# Mutating a minibinder against a DUF1876 protein

The binder covers a helical surface of its target, a DUF1876 domain-containing protein from Streptosporangiales. Small residues such as alanine and glycine lie there among branched hydrophobic side chains, with a glutamate alongside. The binder has 72 residues and meets this surface with two helices.

Target sequence: MEYKQWNVQIWISEDDDDAVTTATAVLFTPDGKRHESVAHARRNPDDRPVPGIGDELAAGRALSDLASKLIEDGAQDVAQLASPA

Starting binder sequence: SEEAEAEKQQLIEKRKRLVNKLQLMIKIGGSYAKQIARQLRVLIKETDDELFYRYGYTPTEEELEEVEQEEQ

Computed backbone of the complex, before any changes:
Amino acid sequence: MEYKQWNVQIWISEDDDDAVTTATAVLFTPDGKRHESVAHARRNPDDRPVPGIGDELAAGRALSDLASKLIEDGAQDVAQLASPA
Amino acid sequence: SEEAEAEKQQLIEKRKRLVNKLQLMIKIGGSYAKQIARQLRVLIKETDDELFYRYGYTPTEEELEEVEQEEQ
Repeated sequence: MEYKQWNVQIWISEDDDDAVTTATAVLFTPDGKRHESVAHARRNPDDRPVPGIGDELAAGRALSDLASKLIEDGAQDVAQLASPA
Repeated sequence: SEEAEAEKQQLIEKRKRLVNKLQLMIKIGGSYAKQIARQLRVLIKETDDELFYRYGYTPTEEELEEVEQEEQ
């Protein structure tokens, strides 16, 4: 049985002026591949600020985008196996 | 704004890329291709929802037909 470990790091920054949270998710795999996604969450100025919701929303969106990139990589790999040079 | 238009165009281009890959997975067939096609349909729907919610963009009939191809 083979065991593999992948690691994801999420970096979060907040822009106080625009009420925008930015999350960057980076995936590292043991074979040296690196996938990165960046996503944002904007609070409407009229909404009540709630601590941490921007972080959660931006991070969730970044992780969802990262997942979609992995699916696209899978599609590319399947296409390459089906399409001999 | 210019930023909003650029974001909208990026989503439209993402949708085109996803549909191209979906159509290729349907053509190839097989277990992995079918599993990937199901995930691609989810991603396309999420992209369409975002385009509608943020920009009021509705896919054209041609764009909808590209996704409606069925796996055999």

All structures and binding outcomes here are computed, and none has been checked by experiment. Each candidate is made from the working design, meaning the best so far, and is compared with it.

## M to F at position 25

Q: What happens when phenylalanine replaces this methionine in the binder's first helix?

A: Predicted affinity falls, so the starting sequence remains the working design. M25 rests against target A75 and V78, whereas the candidate cannot be placed reliably on the target. A rigid ring may fit poorly where a flexible chain lay.

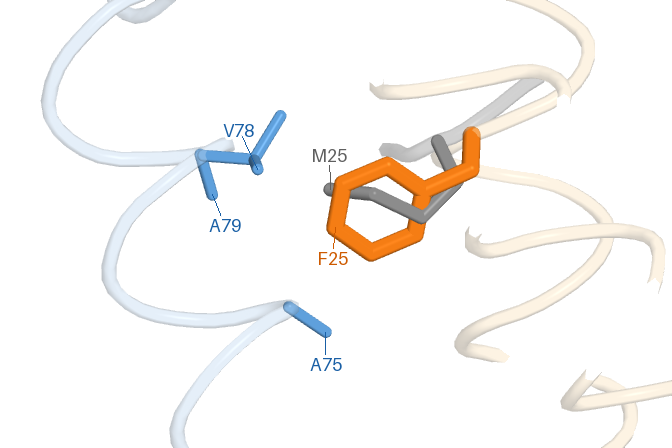
M to F at position 25, with the old side chain in gray, the new one in orange, and target A75, V78 and A79 in blue. The close-ups each come from a single predicted structure, whose polar contacts are dashed; some don't hold up in repeat predictions, and the text doesn't count them.

## E to W at position 7

Q: How does tryptophan fare near the start of the first helix?

A: Predicted affinity is about the same, and the mutation is not kept. Binder E7 has no consistent partner, while W7 lies against target H40. Salt bridges also appear from binder E3 to target R42 and from binder K14 to target D65. The contacts do not explain why no benefit follows.

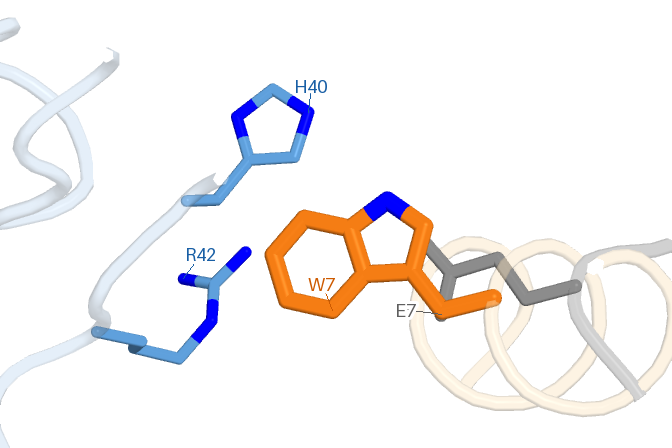
E to W at position 7, with target H40 and R42.

## I to M at position 36

Q: What does methionine do in place of this isoleucine in the second helix?

A: It is predicted to impair binding, and I36 stays. Isoleucine covers target G74 and A75, small residues that let a side chain approach the helix backbone. No dependable arrangement emerges with methionine, whose longer, more mobile chain may suit that spot less well.

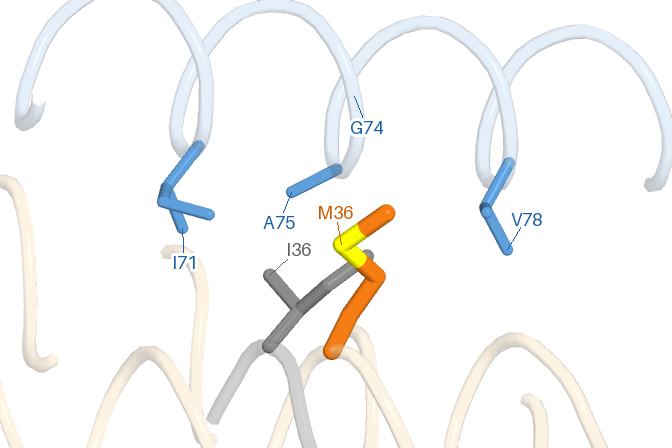
I to M at position 36, with target I71, G74, A75 and V78.

## R to Y at position 17

Q: What follows when this first-helix arginine becomes tyrosine?

A: The mutation is predicted to destabilize the complex and is dropped. Binder R17 lies against target E72 and forms a salt bridge with it. Tyrosine's contacts are uncertain, but a neutral ring cannot supply that charge pairing.

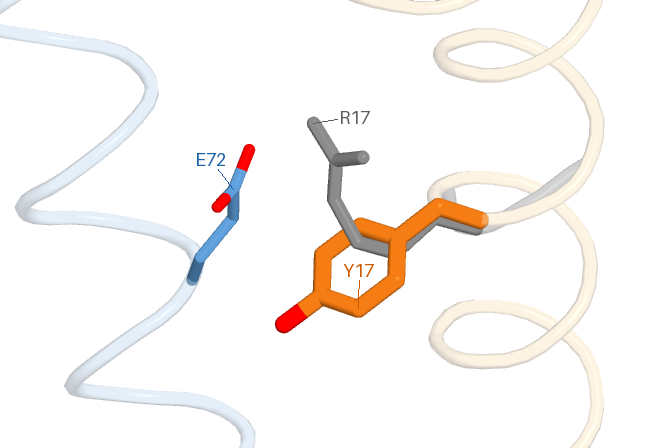
R to Y at position 17, with target E72.

## R to Q at position 17

Q: How does glutamine, which is polar and flexible, compare with the same arginine?

A: Predicted affinity falls, and R17 is retained. The candidate has no trustworthy bound structure. Glutamine could in principle donate a hydrogen bond to target E72, so the result suggests that polarity alone does not replace arginine's charge and reach.

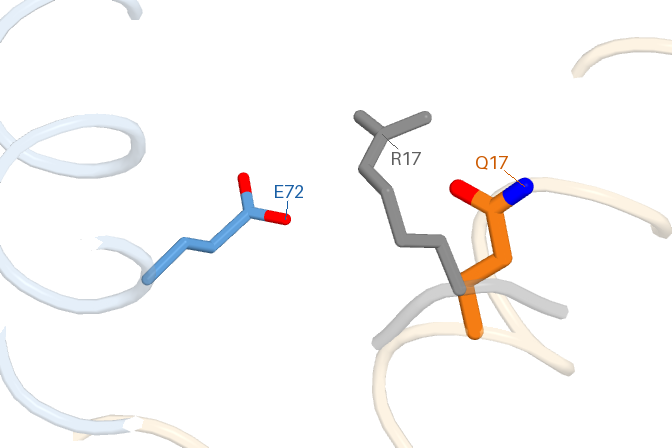
R to Q at position 17, with target E72.

## R to L at position 17 and L to P at position 18

Q: What is the effect of changing these first-helix neighbors together?

A: The pair is predicted to impair binding, and neither is kept. Both original residues touch target E72, and the candidate's placement is unresolved. Leucine cannot form the salt bridge, and proline tends to disrupt a helix because it lacks a backbone amide hydrogen. Either or both could be responsible.

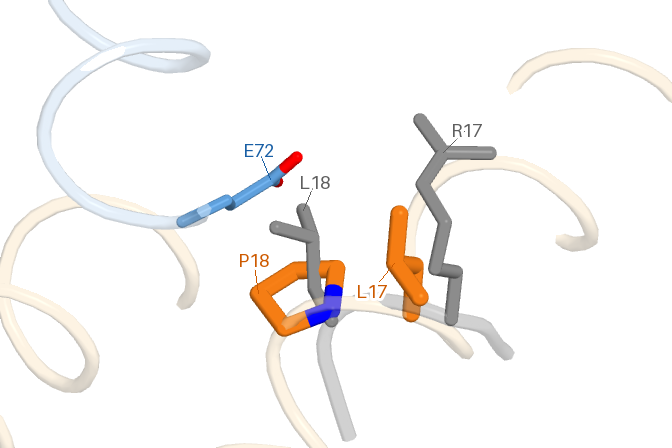
R to L at position 17 and L to P at position 18, with target E72.

## R to H at position 17

Q: How does histidine perform opposite target E72?

A: It is predicted to destabilize the complex, so arginine stays. No reliable contacts can be assigned to H17. Histidine is shorter than arginine and mostly uncharged at neutral pH, so loss of the salt bridge is a plausible cause, as for the other replacements here.

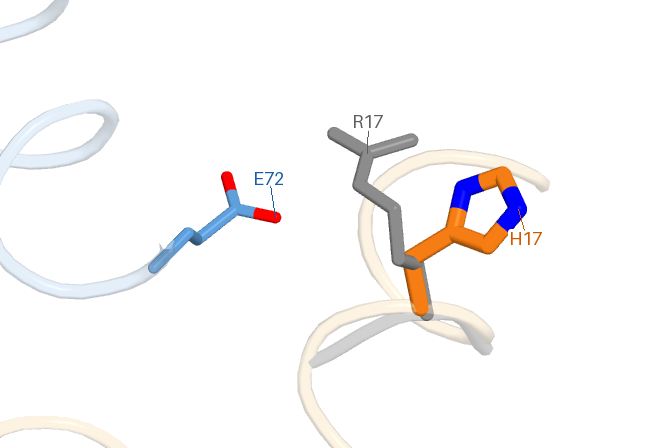
R to H at position 17, with the candidate overlaid on the working design's pose beside target E72.

## M to I at position 25

Q: What happens with a branched aliphatic residue at this first-helix position?

A: Predicted affinity falls, and the candidate is set aside. Methionine reaches target A75 and V78, but with isoleucine the binding geometry is uncertain. Branching close to the backbone may cost the reach or flexibility needed here.

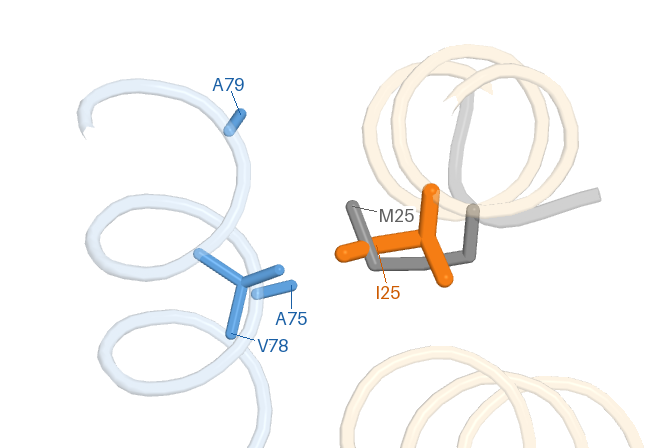
M to I at position 25, with target A75, V78 and A79.

## K to E at position 21 and I to Q at position 28

Q: What comes of reversing one charge and making a hydrophobic residue polar, both in the first helix?

A: Predicted binding is essentially unchanged, and the working design stands. Binder E21 still touches target E72 and A75, but lysine's salt bridge to E72 gives way to neighboring negative charges. Binder Q28 keeps isoleucine's contacts with target V78 and A82, loses A79, and hydrogen bonds to the V78 backbone. Binder M25 now reaches A79. Gains may offset losses, or both positions may be tolerant.

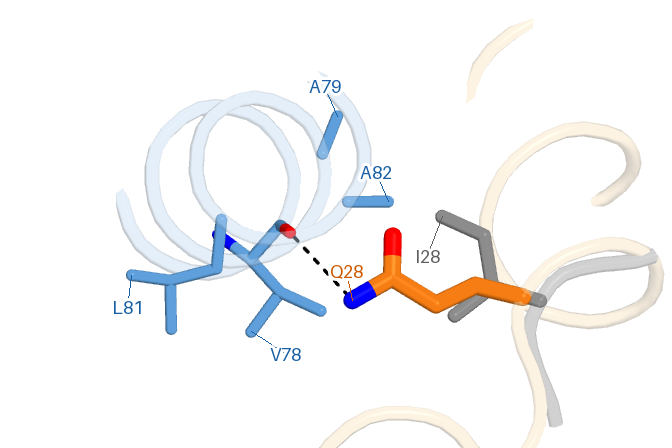
I to Q at position 28, with target V78, A79, L81 and A82.

## L to H at position 18

Q: What does a polar ring do in place of this first-helix leucine?

A: Predicted affinity holds roughly level, and L18 is retained. Histidine preserves the contact with target E72 and adds a hydrogen bond to it, while binder K21 loses its salt bridge to that glutamate. One polar interaction may simply be traded for another.

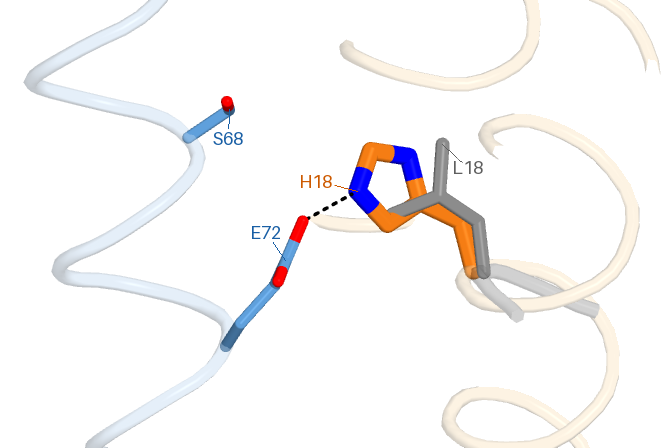
L to H at position 18, with target S68 and E72.

## I to W at position 36

Q: How does a large aromatic residue fare at this second-helix position?

A: Tryptophan is predicted to impair binding and is not adopted. I36 sits close against target G74 and A75, where a double ring might hold the helices apart, although the model is too uncertain to show this. Together with the methionine result, this suggests a preference for a compact side chain.

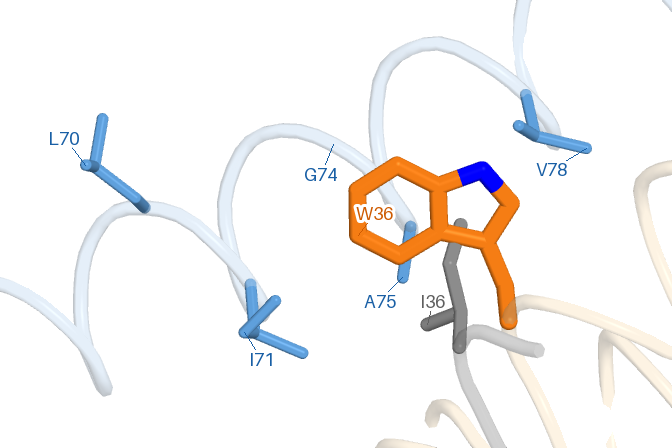
I to W at position 36, with target L70, I71, G74, A75 and V78.

## L to K at position 24 and L to D at position 43

Q: What happens when a leucine in each helix becomes charged?

A: The mutations are predicted to destabilize the complex, and both are dropped. Binder L24 touches target A79, and binder L43 touches target S68 and I71. The candidate's own contacts are unresolved. Burying charge against this largely nonpolar surface is probably costly, but the two effects cannot be separated.

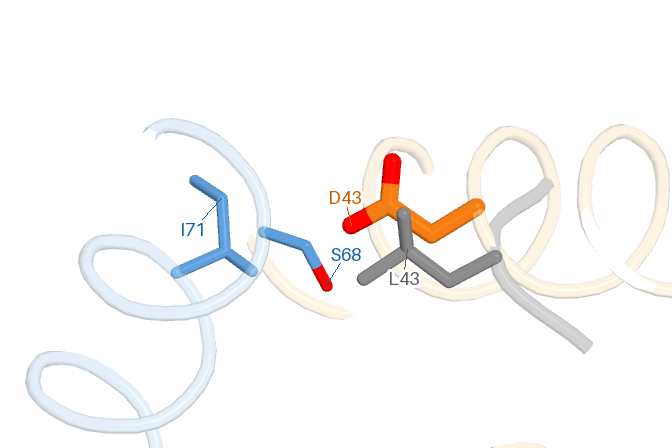
L to D at position 43, with target S68 and I71.

## M to L at position 25

Q: How does leucine, close to methionine in size, compare at this position?

A: Predicted affinity falls, so M25 stays. Its packing against target A75 and V78 gives way to a poorly defined complex. Phenylalanine, isoleucine and leucine are all hydrophobic, so methionine's slender, unbranched shape is the likely distinction.

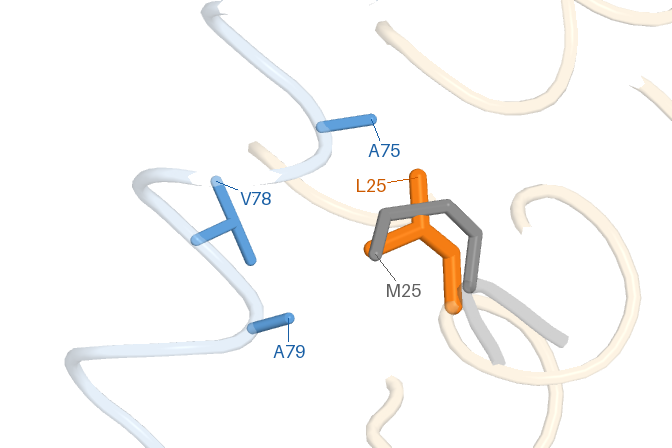
M to L at position 25, with target A75, V78 and A79.

## L to F at position 43 and R to D at position 54

Q: What results from adding a ring and reversing a charge in the second helix?

A: Predicted affinity rises sharply, and this candidate becomes the working design. Binder F43 keeps leucine's contacts with target S68 and I71 and extends to A67. Binder R54 has no consistent partner, whereas D54 forms a salt bridge with target R61.

Elsewhere, binder E7 now touches and hydrogen bonds to target H40 and pairs with target R42, while binder K21 loses its packing against target E72. Broader packing and better charge matching may both contribute, and this candidate alone cannot divide the credit.

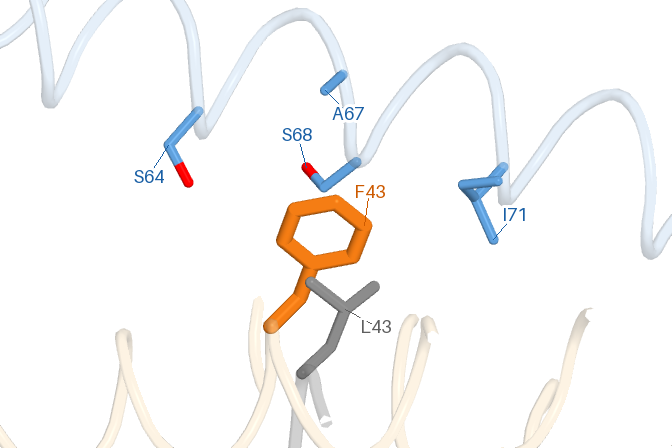
L to F at position 43, with target S64, A67, S68 and I71.

## K to Y at position 21

Q: What does tyrosine do in place of this first-helix lysine?

A: It is predicted to improve binding and is carried forward. In the working design, K21 touches target A75 and Q76. Y21 keeps both and also lies against target E72, so the broad ring probably helps by covering more surface. The earlier candidate with glutamate here also suggests that positive charge is dispensable.

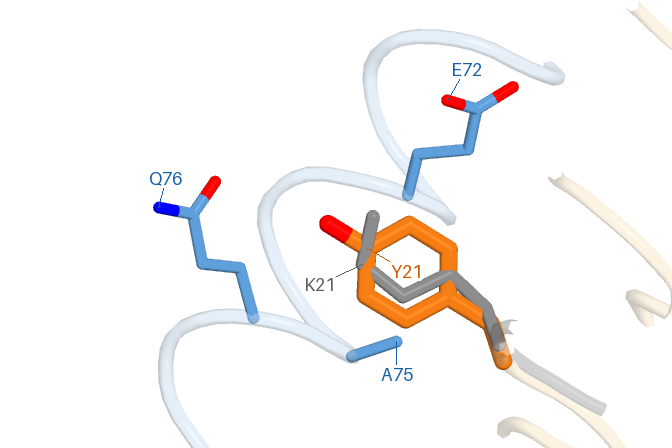
K to Y at position 21, with target E72, A75 and Q76.

## F to L at position 43

Q: What happens if leucine returns while binder D54 and Y21 remain?

A: The reversal is predicted to impair binding, so F43 stays. Leucine still touches target S68 and I71 but misses A67, and binder E46 loses a hydrogen bond to target S64. This isolates a contribution from phenylalanine, plausibly through its greater reach. The separate value of D54 remains unknown.

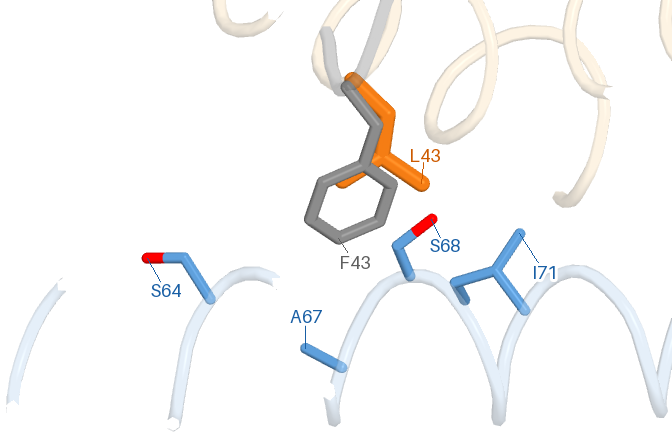
F to L at position 43, with target S64, A67, S68 and I71.

## E to W at position 7

Q: How does this mutation fare in a binder carrying Y21, F43 and D54?

A: It is predicted to stabilize the complex and joins the working design. W7 gives up glutamate's salt bridge with target R42, keeps a hydrogen bond to H40, and rests against the target's strand residues V20, H40 and R42. Binder E50 gains packing and a salt bridge with target R61, and binder D54 gains a backbone hydrogen bond with target R42.

The same mutation makes little difference in the starting design. The intervening mutations may seat this end of the binder against the strands, where the ring can be useful.

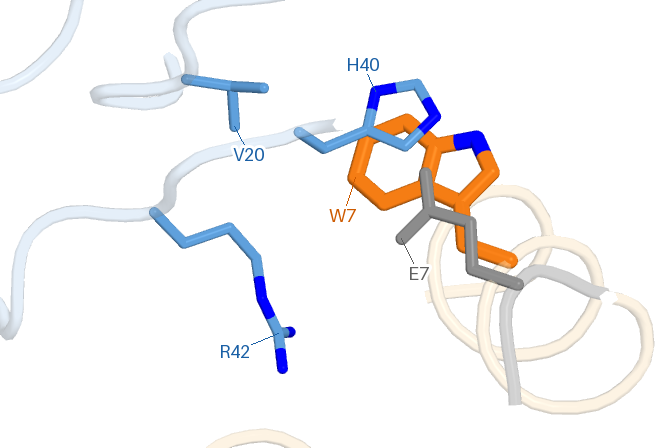
E to W at position 7, with target V20, H40 and R42.

## The resulting design

The best design overall combines E to W at position 7, K to Y at position 21, L to F at position 43 and R to D at position 54. It is predicted to bind far better than the start, and its interface is modelled with confidence.

Final binder sequence: SEEAEAWKQQLIEKRKRLVNYLQLMIKIGGSYAKQIARQLRVFIKETDDELFYDYGYTPTEEELEEVEQEEQ

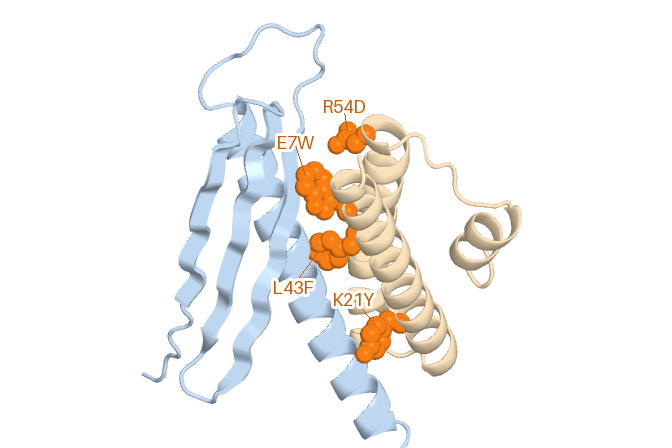
The whole final complex, with the target in pale blue, the binder in pale orange, and side chains that differ from the start as orange spheres.

## What this target wants from a binder

The predictions favor a closely fitted hydrophobic center: flexible M25 against target A75 and V78, compact I36 over target G74 and A75, and aromatic F43 across target A67, S68 and I71. Binder L24, I28, Q39 and L40 complete that packing.

Around the center, they favor arginine at binder position 17 to pair with target E72, and tyrosine at 21, which in the final model also hydrogen bonds to target Q76. Tryptophan at 7 is favored against the target's strands once the other mutations are present. Binder E50 and D54 pair with target R61, and binder K14 with target D65, though none of these pairings is tested alone.

The predictions disfavor neutral replacements at binder position 17, branched or aromatic ones at 25, and longer or bulkier ones at 36. Proline at 18 and charges at 24 and 43 also look risky, although that evidence comes only from paired mutations.